# Nanobody design against a DUF4314 domain-containing protein

The target was a DUF4314 domain-containing protein from Kocuria palustris.

Target sequence: MTIQTPNTGDRVRMIGLMDDPTPLPIGSEGTVRIARPDAGQIDVEWDNGSRLILLIEDPFEIIPNR

Starting nanobody, numbered sequentially along the chain: QVQLQESGGGLVQAGGSLRLSCAASEHTFSAYLIGWFRQAPGKEREFVAAINPDGDSTYYADSVKGRFTISRDNAKRTQYLQMSSLKPEDTAVYYCAAGRSLDYVADESRYRYWGQGTQVTVSS

This is the structural model for those sequences.
Amino acid sequence: MTIQTPNTGDRVRMIGLMDDPTPLPIGSEGTVRIARPDAGQIDVEWDNGSRLILLIEDPFEIIPNR
Amino acid sequence: QVQLQESGGGLVQAGGSLRLSCAASEHTFSAYLIGWFRQAPGKEREFVAAINPDGDSTYYADSVKGRFTISRDNAKRTQYLQMSSLKPEDTAVYYCAAGRSLDYVADESRYRYWGQGTQVTVSS
Repeated sequence: MTIQTPNTGDRVRMIGLMDDPTPLPIGSEGTVRIARPDAGQIDVEWDNGSRLILLIEDPFEIIPNR
Repeated sequence: QVQLQESGGGLVQAGGSLRLSCAASEHTFSAYLIGWFRQAPGKEREFVAAINPDGDSTYYADSVKGRFTISRDNAKRTQYLQMSSLKPEDTAVYYCAAGRSLDYVADESRYRYWGQGTQVTVSS
């Protein structure tokens, strides 16, 4: 498992499903509001309005800003 | 994978107090929203309270507002539900649950991991 810690303002995209009953669709994008690496948590403002918490262990990638 | 274990349940007189604990086996506990649900015999499981990962937002069912207080100690990987002014209608099995959806915190279907439950019995 690769651990990634994006920075505030980075864009992220889901490349696999979260271990969650209602995971975000693969390809969902958002902007990192704040990363909390001591908690393993990334607070993301998802483009679709979701408030799902991103974990550093989730299958996502950091993508270029537009 | 998060494993949760409730403790602190028991028999208490009406008007009394109990503190339930929810302990996690994994250090990633602090990343999760923690909720409590309860199920009385013959009833559907219902939301009681929830607390977001950093502890700055708390949520309560109307039936417990002002009587129950949820808190967490992420360093100890433990969440607490302080129950006061207990009533016989609070009698139930209480479950802690962990999830990551900050939408619909009262919706049990949004919680991924569940404890086995602890019995609370409030006698009249």

All structures and effects described here were computed, and none was measured by experiment.

## 1. D54N/R100K/S101V

D54N/R100K/S101V was predicted to impair binding severely relative to the starting design, which was kept. The mutant could not be placed reliably on the target. The binder's Arg100, in CDR3, had lain against target Met18, Asp20, Leu52, Ile53 and Leu55, with a backbone hydrogen bond to Ile53 and a salt bridge to Asp58. Binder Asp54 in CDR2 had only grazed target Arg36, as Ser101 had grazed target Arg51 and Leu52. Lysine keeps arginine's charge but lacks its reach and flat guanidinium group, making R100K a plausible but unproven cause.

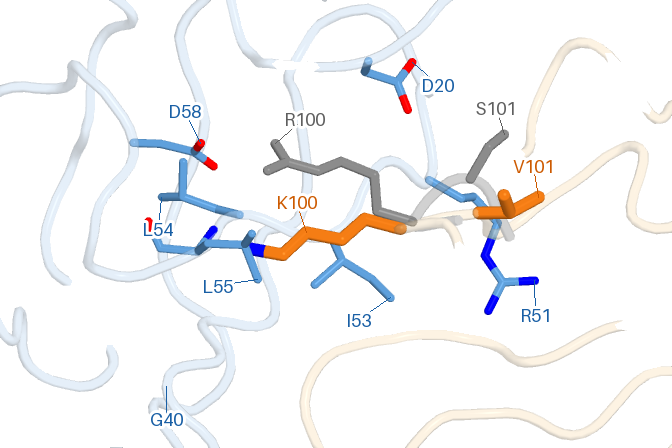
R100K and S101V, superimposed on the earlier design near target Asp20, Arg51, Ile53, Leu55 and Asp58, with old side chains gray, new ones orange and target residues blue. Here and below, any dashes link polar atoms that lie close in one sampled model; some don't hold up in repeat predictions, and the text doesn't count them.

## 2. R110E/R112A

The binder with R110E/R112A was a far weaker predicted hit than the starting design, with no dependable binding mode, and was dropped. In CDR3, Arg112 had formed a salt bridge with target Asp19 and rested against Pro21, while Arg110 had brushed target Asp20, Pro21 and Thr22. Removing both positive charges and adding a negative one probably suited this acidic loop poorly.

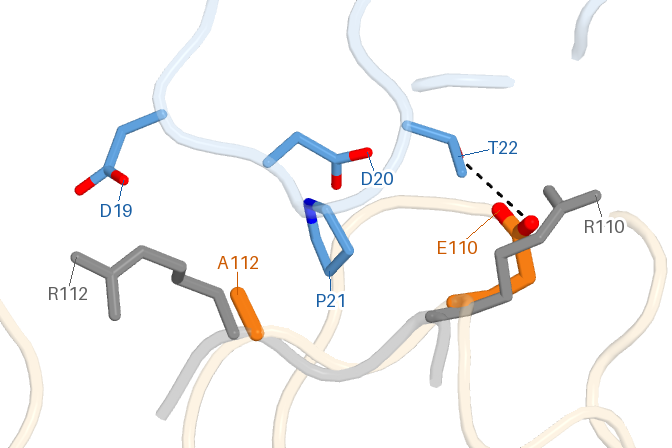
R110E and R112A beside target Asp19, Asp20, Pro21 and Thr22.

## 3. P53N

With P53N in place, the modelled binder appeared to outbind the starting design by a wide margin, and it became the best design so far. Pro53 in CDR2 had leaned on target Ile53, whereas the new asparagine met target Ala39. CDR1 also gained contacts: binder Ser30 and the backbone of Ala31 hydrogen-bonded to the backbone of target Ala39, and Ala31 settled against Gly40. Removing the rigid proline may have let both loops fit this turn of the target more closely.

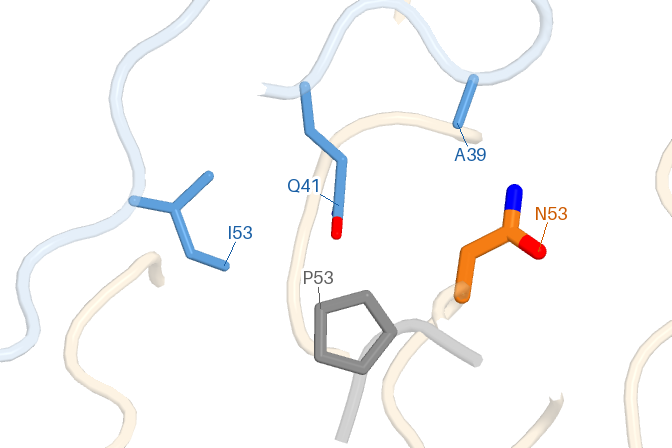
P53N with target Ala39, Gln41 and Ile53.

## 4. A31M/S101H/V105I

For A31M/S101H/V105I, predicted binding went up, and all three substitutions were carried forward. In CDR1, Met31 lost alanine's backbone hydrogen bond to target Ala39 but kept the contacts with Gly40 and Gln41 and reached Leu55 and Glu57. In CDR3, His101 hydrogen-bonded to target Asp20 and Thr22 and lay against Leu52, where serine had made only glancing contact. Position 105 had no lasting contact as either valine or isoleucine. Elsewhere, binder Asp103 gained contact with target Ser50, and binder Arg110 a hydrogen bond to Thr22. The larger side chains at 31 and 101 plausibly covered unused surface, though neither was tried alone.

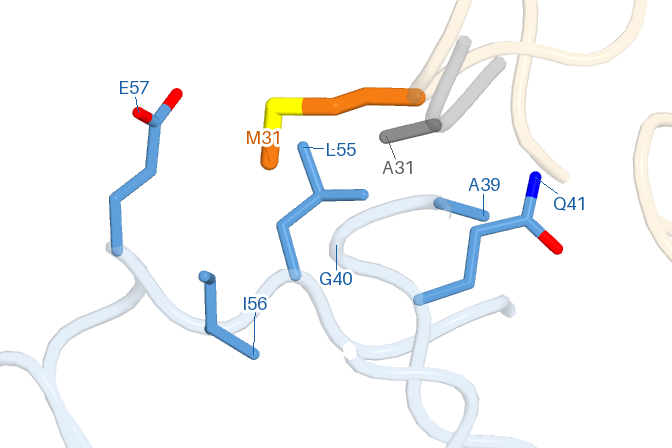
A31M with target Ala39, Gly40, Gln41, Leu55 and Glu57.

## 5. Y111P

The predicted effect of Y111P on target engagement was a large reduction from the best design so far, and the mutant, which had no credible docked position, was discarded. Tyr111 in CDR3 had only skimmed target Pro21, so lost contacts did not explain the result. The tyrosine may have supported the loop's shape, which proline could further distort.

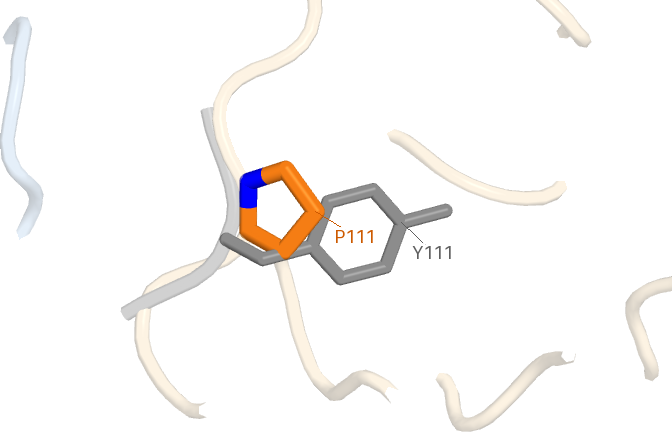
Y111P in the binder, with no target residue close enough to be drawn.

## 6. R100W/H101Q

R100W/H101Q greatly weakened the computed binding and was not kept. No convincing complex emerged. Tryptophan could not reproduce the salt bridge from binder Arg100 to target Asp58, and its rigid ring may have fitted poorly among Leu52, Ile53 and Leu55. Glutamine can form hydrogen bonds but lacks the ring that His101 had set against target Asp20, Thr22 and Leu52. Either loss could have been responsible.

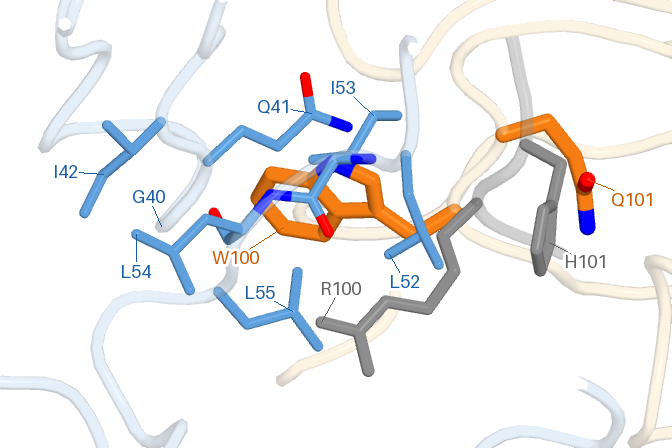
R100W and H101Q, superimposed on the earlier design near target Gln41, Leu52, Ile53 and Leu55.

## 7. S30Y/N53I/Y111H

The binder with S30Y/N53I/Y111H was predicted to be a much weaker hit than the best design so far, and was set aside without a reliable placement. Binder Ser30 had hydrogen-bonded to the backbone of target Asp38 and Ala39, and binder Asn53 had also touched Ala39. A bulky tyrosine and a branched isoleucine may have crowded that turn. The mutant also replaced Tyr111, at the fringe of target Pro21, so the cause remained open.

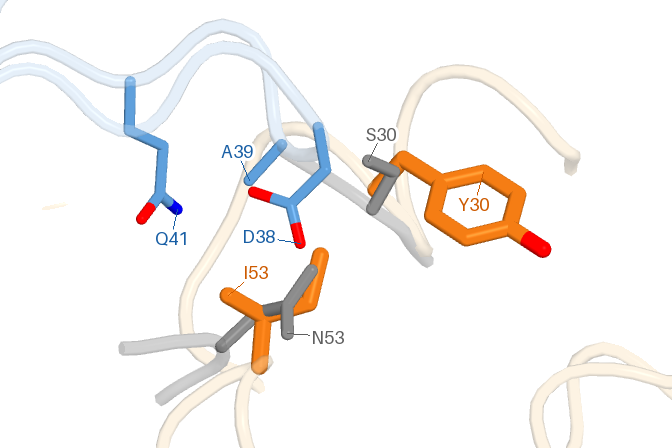
S30Y and N53I beside target Asp38, Ala39 and Gln41.

## 8. S30D/Y111L

With S30D/Y111L in place, the modelled binder appeared to fall far short of the best design so far, which stood. Its position on the target was unresolved. Aspartate at binder position 30 would lose serine's hydrogen-bond donor and bring a negative charge near target Asp38. Leucine removed the aromatic ring at 111, which had scarcely reached the target, and the two effects could not be separated.

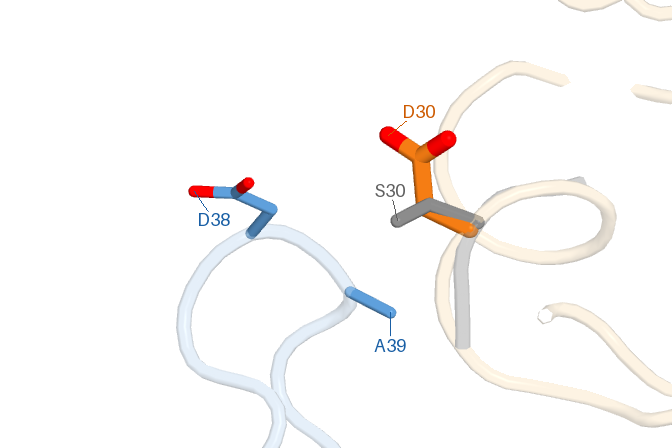
S30D beside target Asp38 and Ala39.

## 9. Y111L

For Y111L alone, predicted binding went down sharply, no trustworthy complex formed, and tyrosine was retained. This substitution was enough to account for the previous result, leaving the effect of S30D unknown. Since both leucine and proline failed alone at a position with so little target contact, Tyr111 probably helped hold CDR3 in shape, including its neighbors Arg110 and Arg112.

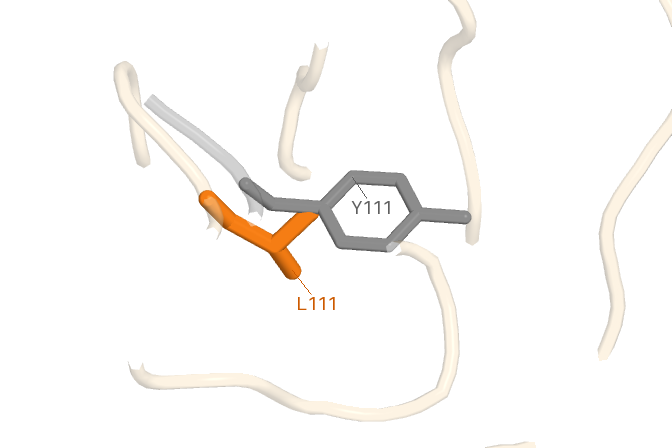
Y111L in the binder, with no target residue near enough to be shown.

## 10. Y32K/N52P/D54N

Under Y32K/N52P/D54N, predicted target engagement was greatly reduced, and the mutant was dropped for lack of a credible binding mode. Binder Tyr32 had rested on target Leu55, Asn52 had hydrogen-bonded to target Gln41, and Asp54 had lain against target Arg36. The substitutions put a charge beside a hydrophobic residue, removed a hydrogen-bonding amide and neutralized an acid next to an arginine. Any of these could have contributed.

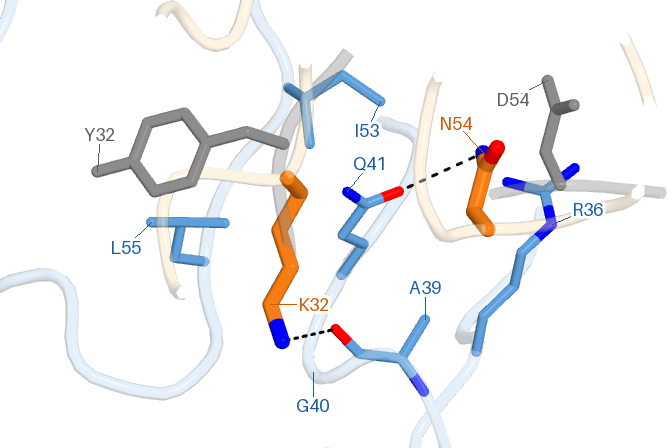
Y32K and D54N with target Arg36, Gln41, Ile53 and Leu55.

## 11. S30N/N52K/R110P

S30N/N52K/R110P was expected to impair binding heavily, and the best design so far was unchanged. The mutant found no well-defined position. Each replaced binder residue had made hydrogen bonds: Ser30 to the backbone of target Asp38 and Ala39, Asn52 to Gln41, and Arg110 to Thr22. The longer side chains at 30 and 52 may have missed that geometry, and proline may have bent CDR3.

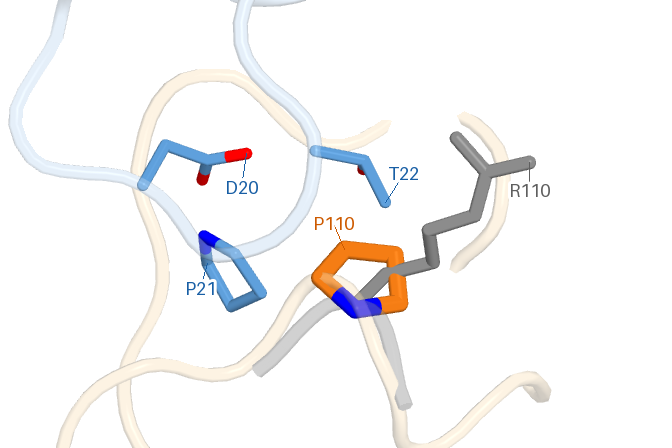
R110P, superimposed on the earlier design near target Asp20, Pro21 and Thr22.

## 12. H101I/R110W/Y113F

The binder with H101I/R110W/Y113F was a far weaker predicted hit than the best design so far, could not be docked with confidence, and was discarded. In CDR3, His101 had hydrogen-bonded to target Asp20 and Thr22, Arg110 to Thr22, and Tyr113 to Asp19. All the replacements were more hydrophobic, so together they probably left this polar loop short of partners.

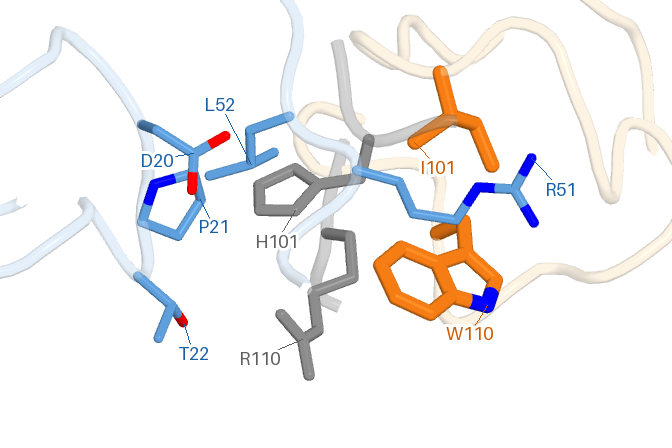
H101I and R110W with target Asp20, Pro21, Thr22 and Leu52.

## 13. R112K

With R112K in place, the modelled binder appeared to match the best design so far, and arginine was kept. Lys112 preserved the salt bridge to target Asp19 and the contact with Pro21, and added a hydrogen bond to the backbone of Asp19. Meanwhile, binder Arg110 lost its hydrogen bond to target Thr22. Positive charge therefore seemed to matter more at 112 than the exact side chain.

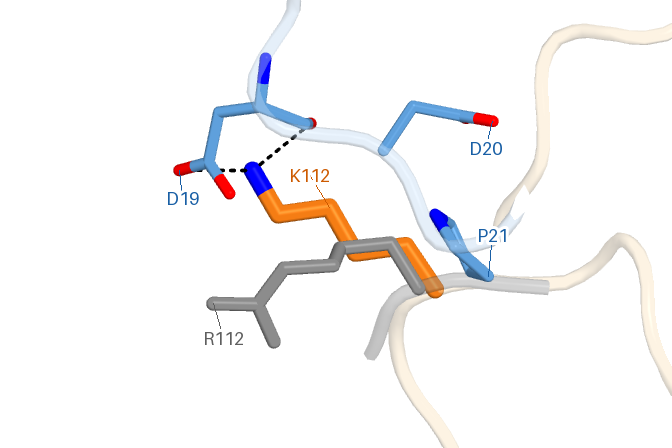
R112K beside target Asp19, Asp20 and Pro21.

## 14. Y104G/A106V

For Y104G/A106V, predicted binding went up, and the mutant became the best design so far. Neither CDR3 position contacted the target consistently, before or after. However, binder Arg100 exchanged simple packing against target Asp20 for a salt bridge and gained a hydrogen bond to the backbone of Asp19. Flexible glycine and branched valine may have reshaped the loop and repositioned that arginine, although their individual roles were unknown.

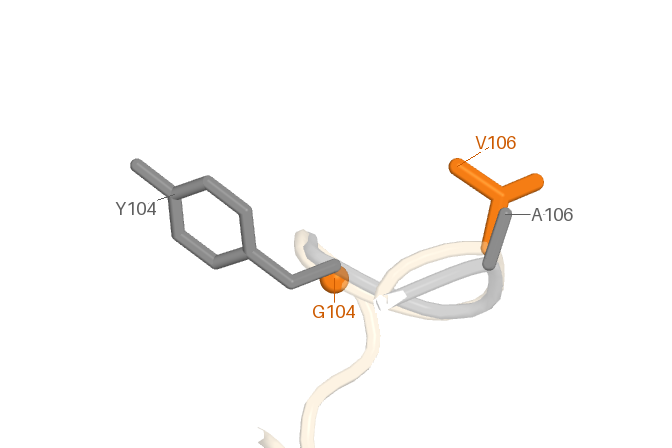
Y104G and A106V in the binder, with no target residue close enough to be drawn.

## 15. S30N/L102G/R112A

The predicted effect of S30N/L102G/R112A on target engagement was a steep decline, with no reliable complex, and the substitutions were not kept. Binder Leu102 had lain against target Arg51 and Ile53 while pairing with the backbone of Arg51. Glycine removed that side chain and may have loosened the pairing. The mutant also gave up the salt bridge from binder Arg112 to target Asp19 and altered Ser30, which had bonded to the backbone of target Ala39, so no single cause could be assigned.

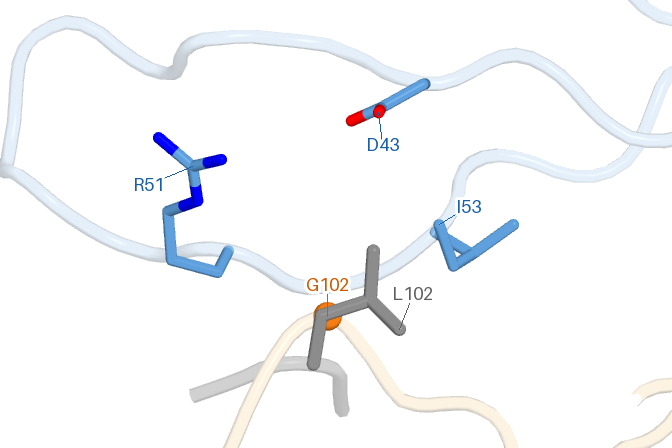
L102G with target Asp43, Arg51 and Ile53.

## 16. Y32H/D103M/R112S

Y32H/D103M/R112S was predicted to weaken binding drastically, and the mutant, lacking a convincing placement, was dropped. Histidine offered target Leu55 a smaller, more polar ring than binder Tyr32 had. Methionine removed the carboxylate of binder Asp103, which had touched target Ser50 and Arg51 and hydrogen-bonded to the latter's backbone. Serine could not maintain the salt bridge from position 112 to target Asp19. These losses may have acted together.

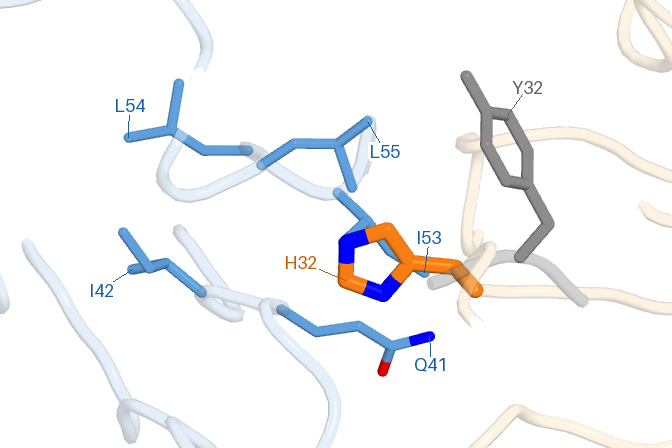
Y32H, superimposed on the earlier design near target Gln41, Ile53 and Leu55.

## The best design and what the predictions favored

The best design overall was mutant 14, carrying A31M/P53N/S101H/Y104G/V105I/A106V. It was predicted to bind far better than the starting nanobody, through a confidently modelled interface that also included a hydrogen bond from binder His27 to target Glu57.

Final sequence: QVQLQESGGGLVQAGGSLRLSCAASEHTFSMYLIGWFRQAPGKEREFVAAINNDGDSTYYADSVKGRFTISRDNAKRTQYLQMSSLKPEDTAVYYCAAGRHLDGIVDESRYRYWGQGTQVTVSS

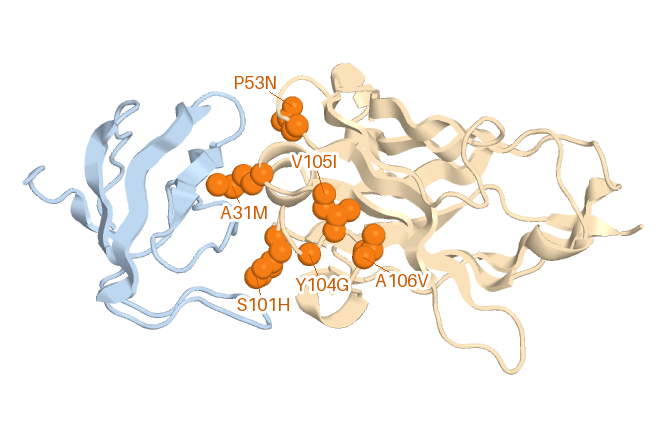
The whole final complex, with the target pale blue, the binder pale orange and side chains that differ from the start as orange spheres.

The predictions favored a CDR3 that paired with the target's backbone at Arg51 and Ile53 while supplying positive charges and hydrogen bonds to the nearby acids. Binder Arg100 was central, bridging target Asp20 and Asp58 and lying along Leu52, Ile53 and Leu55. Beside it, the preferred side chains were a polar ring at 101 for target Asp20 and Thr22, hydrophobic Leu102 for Arg51 and Ile53, and Asp103 for Ser50 and Arg51. Target Asp19 was served about equally by arginine or lysine at binder position 112.

In CDR1 and CDR2, the predictions favored a small hydrogen-bond donor at 30 and asparagine over proline at 53, both facing target Ala39. Met31 and Tyr32 gave hydrophobic cover to target Leu55, while Asn52 met target Gln41 and Asp54 met Arg36. Apart from those at 53 and 112, these preferences rested on contacts and on mutants with several substitutions, so they were less certain.

The changes to avoid, by these predictions, were replacing Arg100, stripping positive charge or hydrogen bonds from the residues facing target Asp19 to Thr22, and replacing Tyr111. That tyrosine and the favored Gly104/Val106 pair suggested that the shape of CDR3 mattered even where it made little or no contact with the target.